# Nanobody design against Death-on-curing protein from Trichococcus

Target sequence: MNYLTEEQLIQINARIIQKFTPQEIIGVREKEGLNAVVEAPKATAFGEDAYPTIFDKAAVLLLGIAGKQLFQNANKRTAIAATDIFLHINGYTATWEHDEYIAFVMDVVQRSEETTNDFDELKQDTSAKLQEKYKTKN

Starting nanobody, numbered sequentially along the chain: QVQLQESGGGLVQPGGSLRLSCAASGFTIRGYAFRWYRQAPGEEREFVAFIYVFFDITNYADSVKGRFTISRDNGKNTLYLQMNSLKPEDTAVYFCVAIRRGGRESWGQGTQVTVSS

The predicted pose of the binder on its target:
């Protein structure tokens, strides 16, 4: 299992801003939150992985980046890119069009901001959708 | 037309080095992710290295970490695989693969690397 590092998340965020919105400030807003997001996919409970499938891990990563203000800017865009990269470095390739993926992530983020959402339910739904739309290359 | 052309393969002694190239035409590499795979005779295709060019994020198979380095030259629209400390087990045909939209892949034809005494 290959995981993204804090340095790699910072690099992803910076490249997005530099290319698409260079007027926005580049920086980490929440250092402790950034570490927590990087470590969350690796979490264990009762001696077992808390997030046992790669798609569970990807969902946790997506929600952690998008749902927290880790960076000064581009948190949602960073979540979109980082999740796709995480799946790719583990041998998966997206089968959906990029605009479909963006629309899905924006819907997940909107749901995460509602006060009635259960994190476990949202994570499960996100995991299931990613599993549907990403295929291994062998 | 999207094309990938690998080159730089050859015969090398154990402990030697080679630099593979993957020249892209018909598209700009900056917008894409790439993988190097290798396949030895009678074996399944094996992941070697990955780059997400725009983000400069790389990843390597454990068997090549510390020995192989993927890089690129955007001006030449070319990816490279620097292979150091080569072993007989590295003998294979090496493929460069562009990861395209909608899960499509563009494959080069491969370049043979042979590591032998």
């Amino acid at each position: 299992m290959n995981y993204l590092t804090e340095e790699q998340l910072i690099q992803i965020n910076a490249r997005i801003i530099q290319k698409f919105t260079p007027q926005e400030i580049i920086g980490v807003r929440e250092k402790e939150g950034l570490n927590a997001v990087v470590e969350a996919p690796k979490a264990t409970a009762f001696g077992e992985d808390a997030y046992p499938t790669i798609f569970d891990k990807a969902a946790v990563l997506l929600l952690g980046i998008a749902g927290k203000q880790l960076f000064q800017n581009a948190n949602k865009r960073t979540a979109i890119a980082a999740t796709d990269i995480f799946l790719h470095i583990n041998g998966y390739t997206a089968t959906w069009e990029h605009d479909e993926y963006i629309a899905f992530v924006m819907d997940v983020v909107q749901r995460s901001e509602e006060t009635t959402n259960d994190f476990d339910e949202l994570k499960q739904d996100t995991s299931a959708k990613l599993q549907e739309k990403y295929k291994t290359k062998n | 037309q999207v094309q990938l052309q690998e080159s730089g393969g050859g015969l090398v002694q154990p402990g030697g080095s080679l630099r593979l190239s993957c020249a892209a035409s018909g598209f700009t590499i900056r917008g894409y992710a790439f993988r190097w795979y290798r396949q030895a005779p009678g074996e399944e295709r094996e992941f070697v290295a990955f780059i997400y060019v725009f983000f400069d994020i790389t990843n390597y198979a454990d068997s090549v970490k510390g020995r192989f380095t993927i890089s690129r030259d955007n001006g030449k629209n070319t990816l490279y695989l620097q292979m150091n400390s080569l072993k007989p087990e590295d003998t294979a045909v090496y493929f460069c693969v562009a990861i395209r939209r909608g899960g499509r892949e563009s494959w080069g034809q491969g370049t043979q690397v042979t590591v032998s005494s």

No experiments were used here: the structures and the effects on binding are all computational predictions.

## CDR1 and CDR2 at the target's helices

Trial 1 combined Phe54Tyr and Phe55Tyr in CDR2 and was predicted to reduce affinity. Phe54 had rested against the target's Arg15, Lys19 and Phe20, and Phe55 against its Ile12, Ile16, Ala81 and Ile85. The variant could not be placed reliably on the target. A hydroxyl may be costly in the nonpolar site around Phe55, but the replacements were not separated.

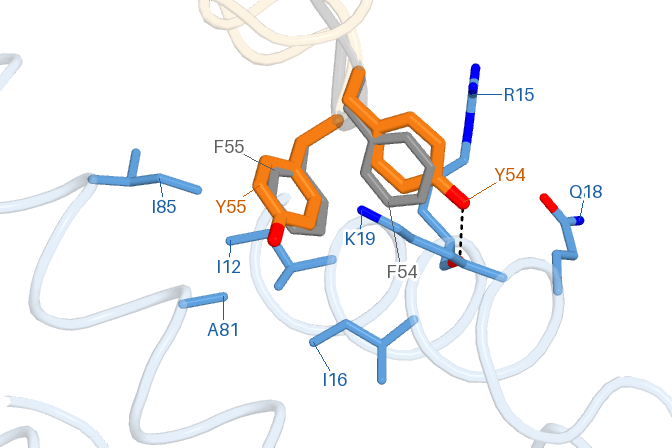
Phe54Tyr and Phe55Tyr near target Ile12, Arg15, Lys19 and Ile85, with old side chains gray, new ones orange and target residues blue. Throughout, dashed lines are the polar contacts of just the one model drawn; the text follows the consensus of the predictions, so the two can differ.

Trial 2 made Arg35Ser in CDR1 and Tyr52Trp in CDR2, and the computed outcome was a large loss. Arg35 had hydrogen-bonded to the target's Thr93 and the backbone of His88 and Tyr92, while Tyr52 bonded to its Asp84. No dependable pose emerged. Serine is probably too short for arginine's role, and tryptophan lacks tyrosine's hydroxyl.

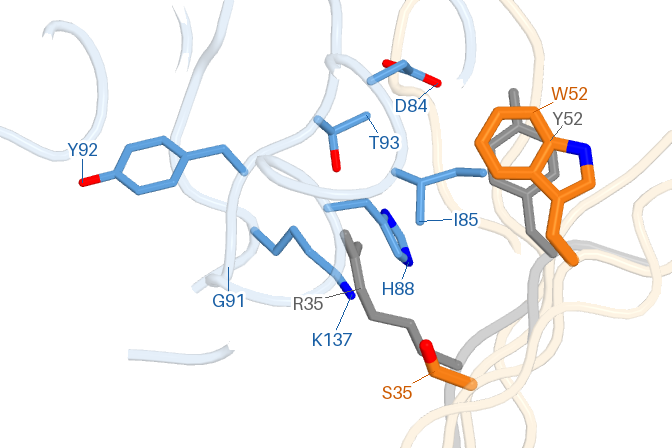
Arg35Ser and Tyr52Trp near target Asp84, His88, Tyr92 and Thr93.

After Phe54Asp and Asp56Trp in trial 3, the binder was expected to bind far more loosely. The pair put a charge where a ring had met the target's Phe20, and removed the acid that paired with its Arg15. Either could have mattered, and the variant's position was too uncertain to tell.

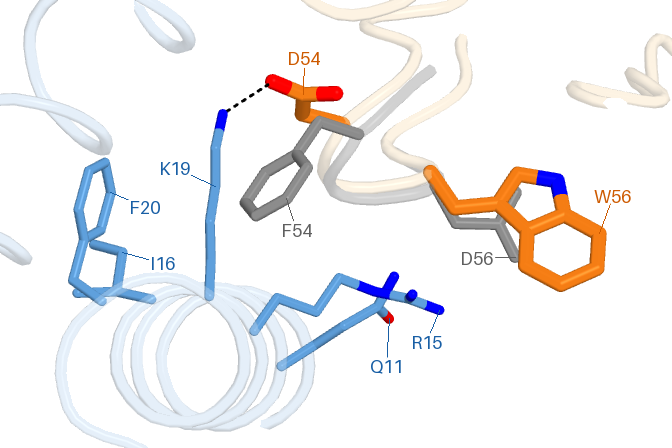
Phe54Asp and Asp56Trp near target Gln11, Arg15 and Phe20.

## Position 99 and the surface around target His88

Trial 4, Ile99Tyr in CDR3, was predicted to enhance affinity greatly. Isoleucine had only grazed the target's His88 and Thr93, whereas tyrosine lay against both and reached Lys137. The longer, flat side chain apparently filled unused space. This variant became the incumbent, the best design so far and the base for further replacements.

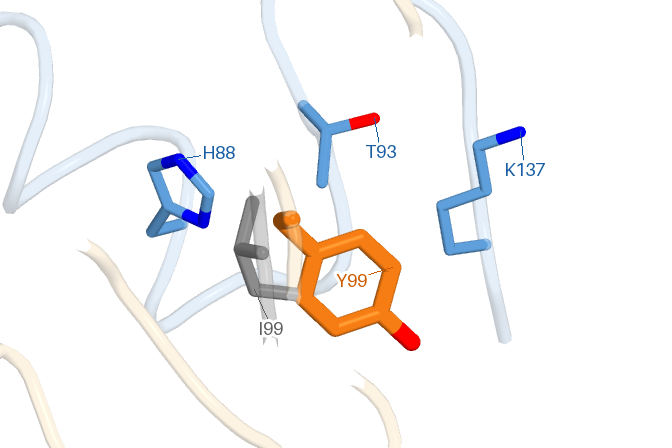
Ile99Tyr near target His88, Thr93 and Lys137.

In trial 5, the modelled result of Phe34Met in CDR1 with Tyr99Val was a large loss. Phe34 had made no steady contact with the target, while valine removed the ring that spanned target His88, Thr93 and Lys137. No reliable pose was found. The missing ring was the more obvious suspect, though an effect on the nanobody's fold was possible.

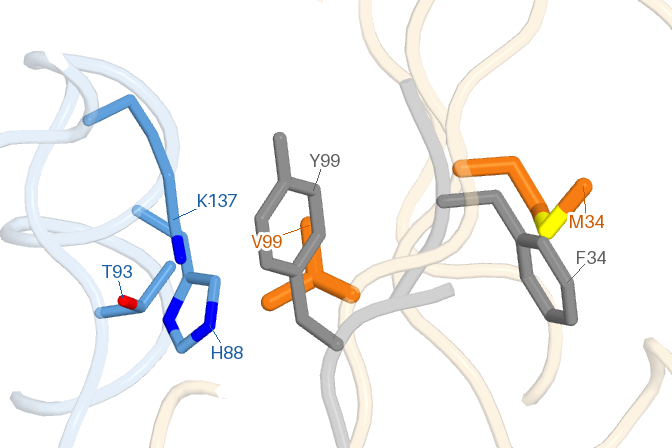
Phe34Met and Tyr99Val, with target His88, Thr93 and Lys137.

## Around target Arg15, Lys19 and Glu97

With Asp56Leu and Arg104Ser in trial 6, predicted binding weakened. Asp56 only brushed the target's Gln11 in the incumbent, and Leu56 made a backbone hydrogen bond to it. However, serine in CDR3 gave up Arg104's salt bridge to target Glu97, and the binder's Asn59 lost its bond to the backbone of target Ile89. These losses plausibly outweighed the gain.

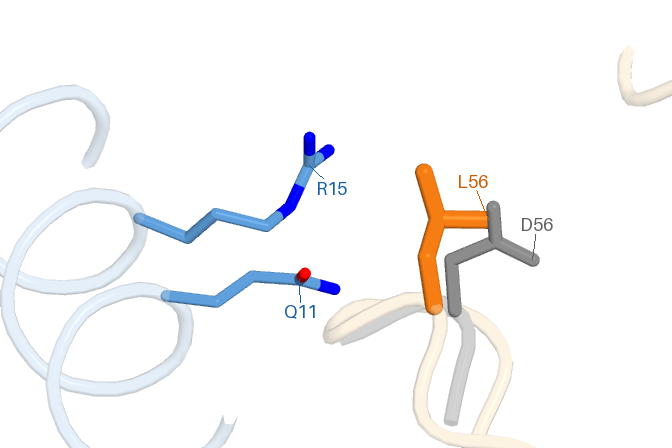
Asp56Leu near target Gln11 and Arg15.

Trial 7 paired Gly31Asp in CDR1 with Phe54Met and was computed to enhance affinity. Glycine had made no lasting contact, but Asp31 formed a salt bridge with the target's Lys19. Met54 stayed against Lys19 and gained a backbone bond to target Arg15, though it left Phe20. The binder's Asp56 also paired with Arg15. Acids seemed to suit this basic helix, although neither replacement could be credited alone. Both entered the incumbent.

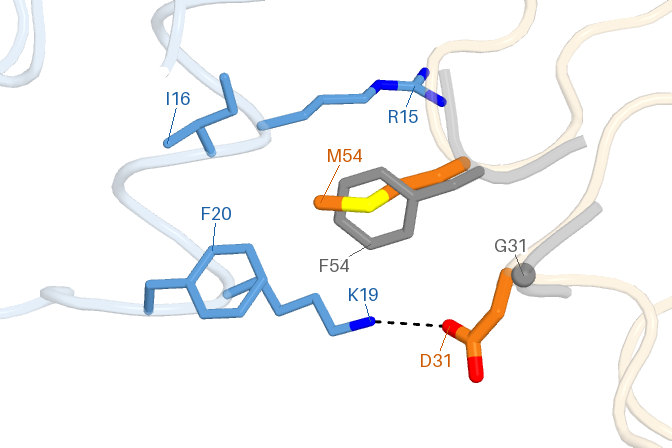
Gly31Asp and Phe54Met near target Arg15, Lys19 and Phe20.

## The CDR3 glycines and target residues 94 to 97

For Gly102Asn with Gly103Glu in trial 8, the predicted outcome was a large loss. Gly102 and Gly103 had made backbone-to-backbone hydrogen bonds with the target's Trp96 and Ala94, respectively. Both bonds disappeared, as did those from the binder's Arg35 to target His88 and Tyr92. Asn102 bonded to target Glu97 instead, which apparently did not compensate.

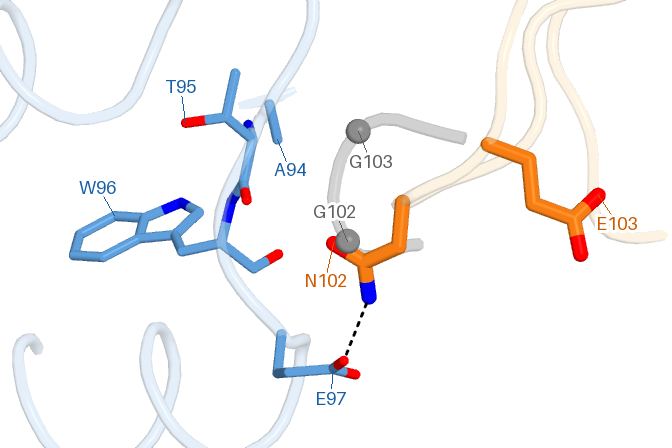
Gly102Asn and Gly103Glu near target Ala94, Trp96 and Glu97.

After Gly103Arg alone in trial 9, the binder was expected to bind much more loosely. Arginine found no stable partner, and the same backbone bonds and Arg35 bonds were lost. With both charges faring badly at 103, the likelier problem was a long side chain disturbing the loop's close approach.

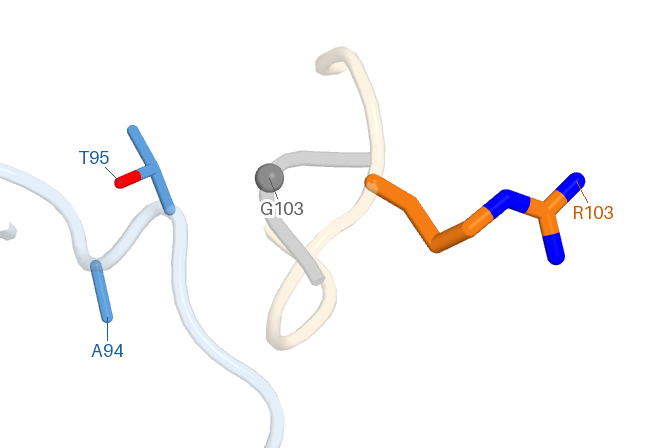
Gly103Arg near target Ala94 and Thr95.

## CDR2 and CDR3 around target Asp84, Glu97 and His88

Trial 10, Tyr52Arg with Phe55His, was predicted to reduce affinity sharply. Tyr52 had bonded to the target's Asp84 and leaned on Ile85, while Phe55 occupied the nonpolar site beside it. The variant had no trustworthy pose. Arginine could in principle pair with Asp84, but the replacements probably sacrificed too much hydrophobic fit.

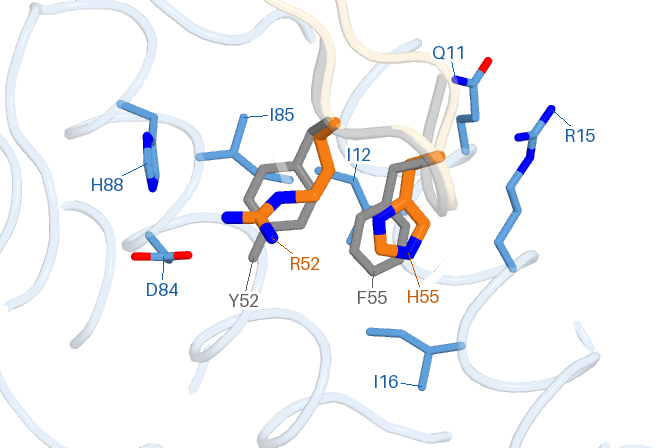
Tyr52Arg and Phe55His, laid onto the earlier design's pose, near target Ile12, Ile16, Asp84 and Ile85.

In trial 11, the computed effect of Gly102Glu was a loss. The backbone bond to target Trp96 vanished, and the new acid sat against target Glu97, where like charges would be expected to repel. The binder's Arg104 also lost its salt bridge to Glu97.

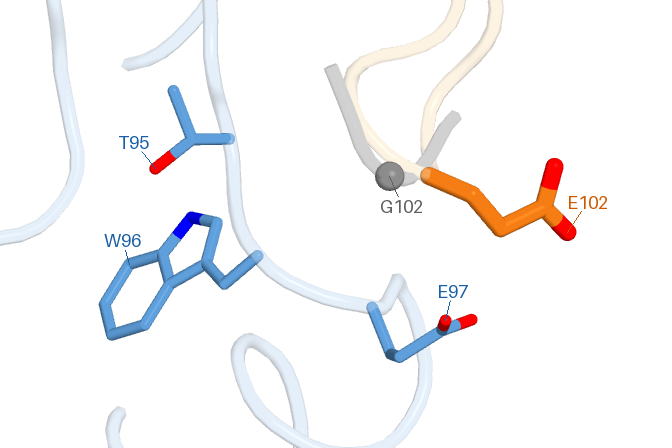
Gly102Glu near target Trp96 and Glu97.

Following Met54Phe and Tyr99Gln in trial 12, modelled binding was far weaker. Phe54 regained the target's Phe20, but Gln99 touched only its His88 and Thr93, missing Lys137. The binder's Asp31 salt bridge and Arg35 hydrogen bonds also went. Phenylalanine had been present when Ile99Tyr helped, so the lost tyrosine was the likelier cause.

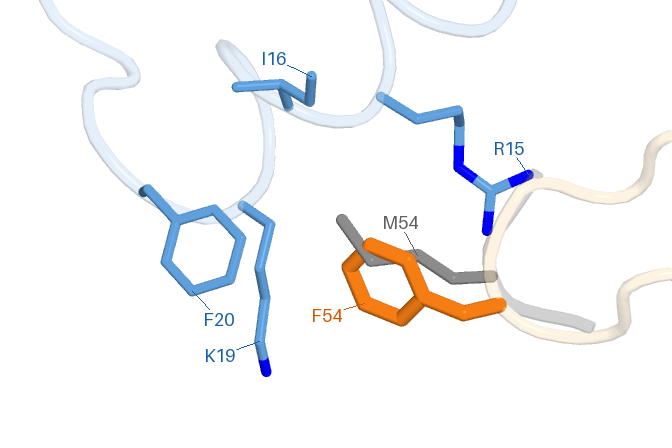
Met54Phe near target Arg15, Lys19 and Phe20.

## The helix bearing target Asp84 to Ile89

Trial 13 introduced Ala33Pro in CDR1 and Asn59Ser in CDR2, and was predicted to enhance affinity. Proline settled against the target's His88, which alanine had hardly reached. Ser59 still touched target Ile89 but lost asparagine's hydrogen bond to its backbone. Elsewhere, Met54 gained target Phe20 and Gly103 lost its bond to target Ala94. Better coverage of His88 may have contributed, but these mixed changes did not clearly explain the result. Both replacements joined the incumbent.

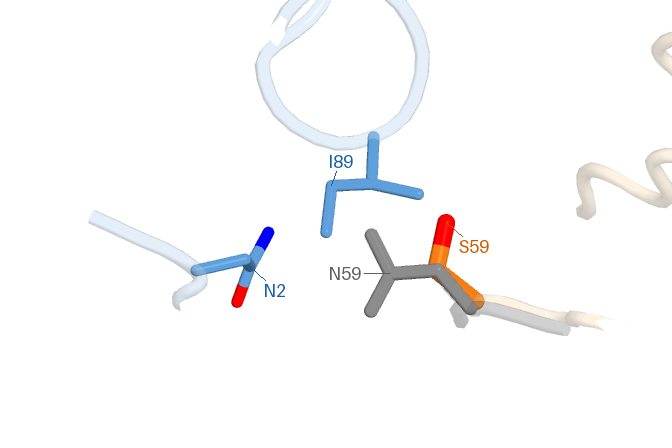
Asn59Ser near target Asn2 and Ile89.

The predicted outcome of trial 14, Ile57Tyr with Glu105Gln, was a large loss. Ile57 had fitted against the target's Ile12 and Ile85, and Glu105 had formed a salt bridge with its Lys137. The variant could not be positioned with confidence, so crowding by tyrosine and loss of the charge both remained possible causes.

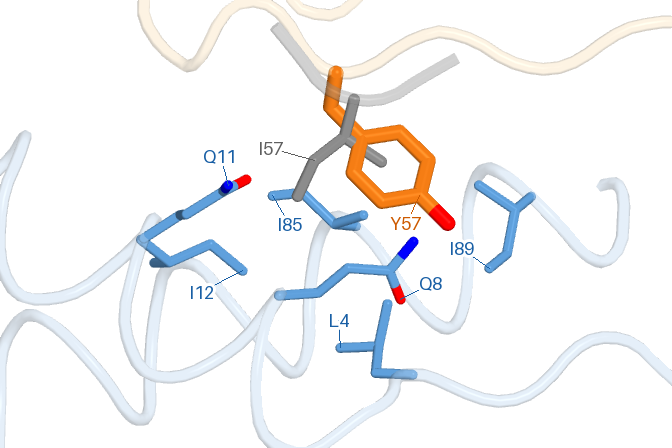
Ile57Tyr near target Gln8, Ile12 and Ile85.

After Tyr99Val alone in trial 15, the binder was expected to bind far more loosely. Valine reached the target's His88 but neither Thr93 nor Lys137. The binder's Pro33 also left His88, and Tyr52 lost its bond to target Asp84. Bonds regained by Arg35 and Gly103 did not make up for this, suggesting that the ring at 99 supported neighboring contacts too.

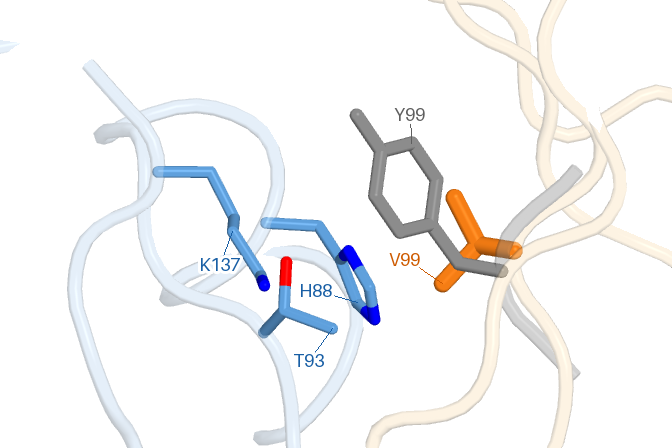
Tyr99Val near target His88, Thr93 and Lys137.

Trial 16, Tyr52Ser, was computed to reduce affinity greatly. Tyrosine had bonded to target Asp84 while covering Ile85, and without it no credible pose was obtained. Serine also has a hydroxyl, but presumably lacked both the reach and the nonpolar surface.

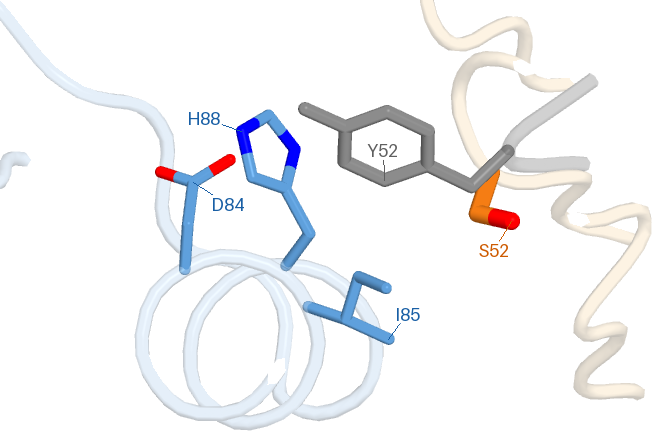
Tyr52Ser near target Asp84, Ile85 and His88.

## CDR2 at target Arg15 and CDR3 at target Ala94

In trial 17, the modelled outcome of Asp56Ser with Gly103Ser was a loss. Both original residues touched the target only lightly in the incumbent. Ser56 hydrogen-bonded to target Arg15 and Ser103 made a backbone bond with target Ala94, so a small side chain could fit at 103. The binder's Tyr52 lost its bond to target Asp84, which may have mattered more, but the local contacts did not explain the decline.

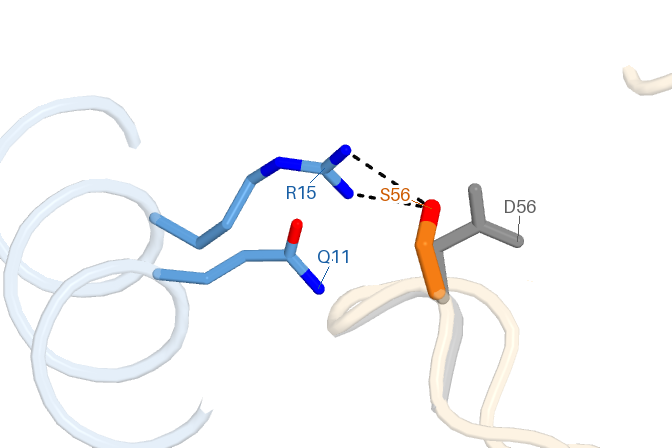
Asp56Ser near target Gln11 and Arg15.

After Met54Leu and Gly103Arg in trial 18, predicted binding was much weaker. Leu54 kept the target's Arg15 and Lys19 but lost Phe20, and Arg103 again found no partner. The binder's Tyr52, Gly102 and Arg104 lost their bonds to target Asp84, Trp96 and Glu97, respectively. Gly103Arg had been damaging alone, so little could be concluded about leucine.

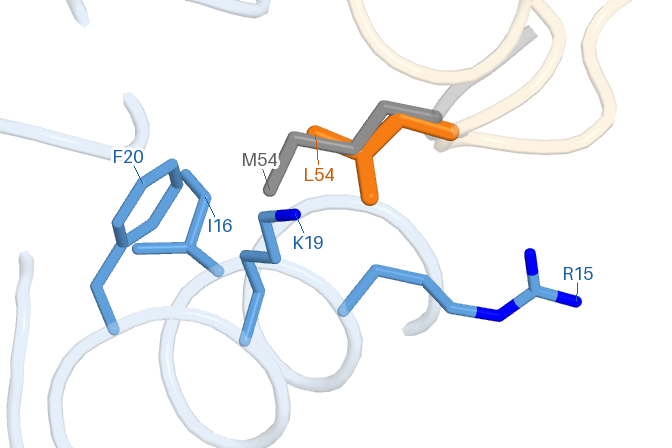
Met54Leu near target Arg15, Lys19 and Phe20.

## The overall interface

The best design was the incumbent from trial 13, carrying Gly31Asp, Ala33Pro, Phe54Met, Asn59Ser and Ile99Tyr. Its interface was modelled with confidence, and it was predicted to bind far better than the starting nanobody.

Final sequence: QVQLQESGGGLVQPGGSLRLSCAASGFTIRDYPFRWYRQAPGEEREFVAFIYVMFDITSYADSVKGRFTISRDNGKNTLYLQMNSLKPEDTAVYFCVAYRRGGRESWGQGTQVTVSS

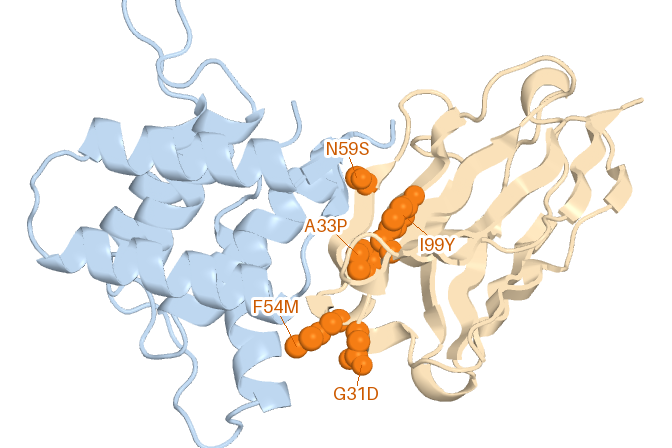
The whole final complex, with the target pale blue, the binder pale orange and the side chains that differ from the start as orange spheres.

The predictions favored tyrosines at binder positions 99 and 52, each supported by single replacements. Tyr99 spanned the target's His88, Thr93 and Lys137, while Tyr52 bonded to its Asp84 and covered Ile85. Around them, the best model used nonpolar side chains: Phe55 and Ile57 on the patch around target Ile12 and Ile85, Met54 on target Lys19 and Phe20, and Pro33 and Phe50 on target His88.

The favored polar contacts were Arg35 with the backbone of target His88 and Tyr92, Asp31 with target Lys19, Arg104 with target Glu97, and Glu105 with target Lys137. These positions were changed only in pairs, so their individual worth remained uncertain.

The predictions also favored glycines at binder positions 102 and 103, letting CDR3 lie close to the target's backbone. They argued against long side chains at 103, an acid at 102 beside target Glu97, small residues at 52 or 99 and, more tentatively, polar rings at 55.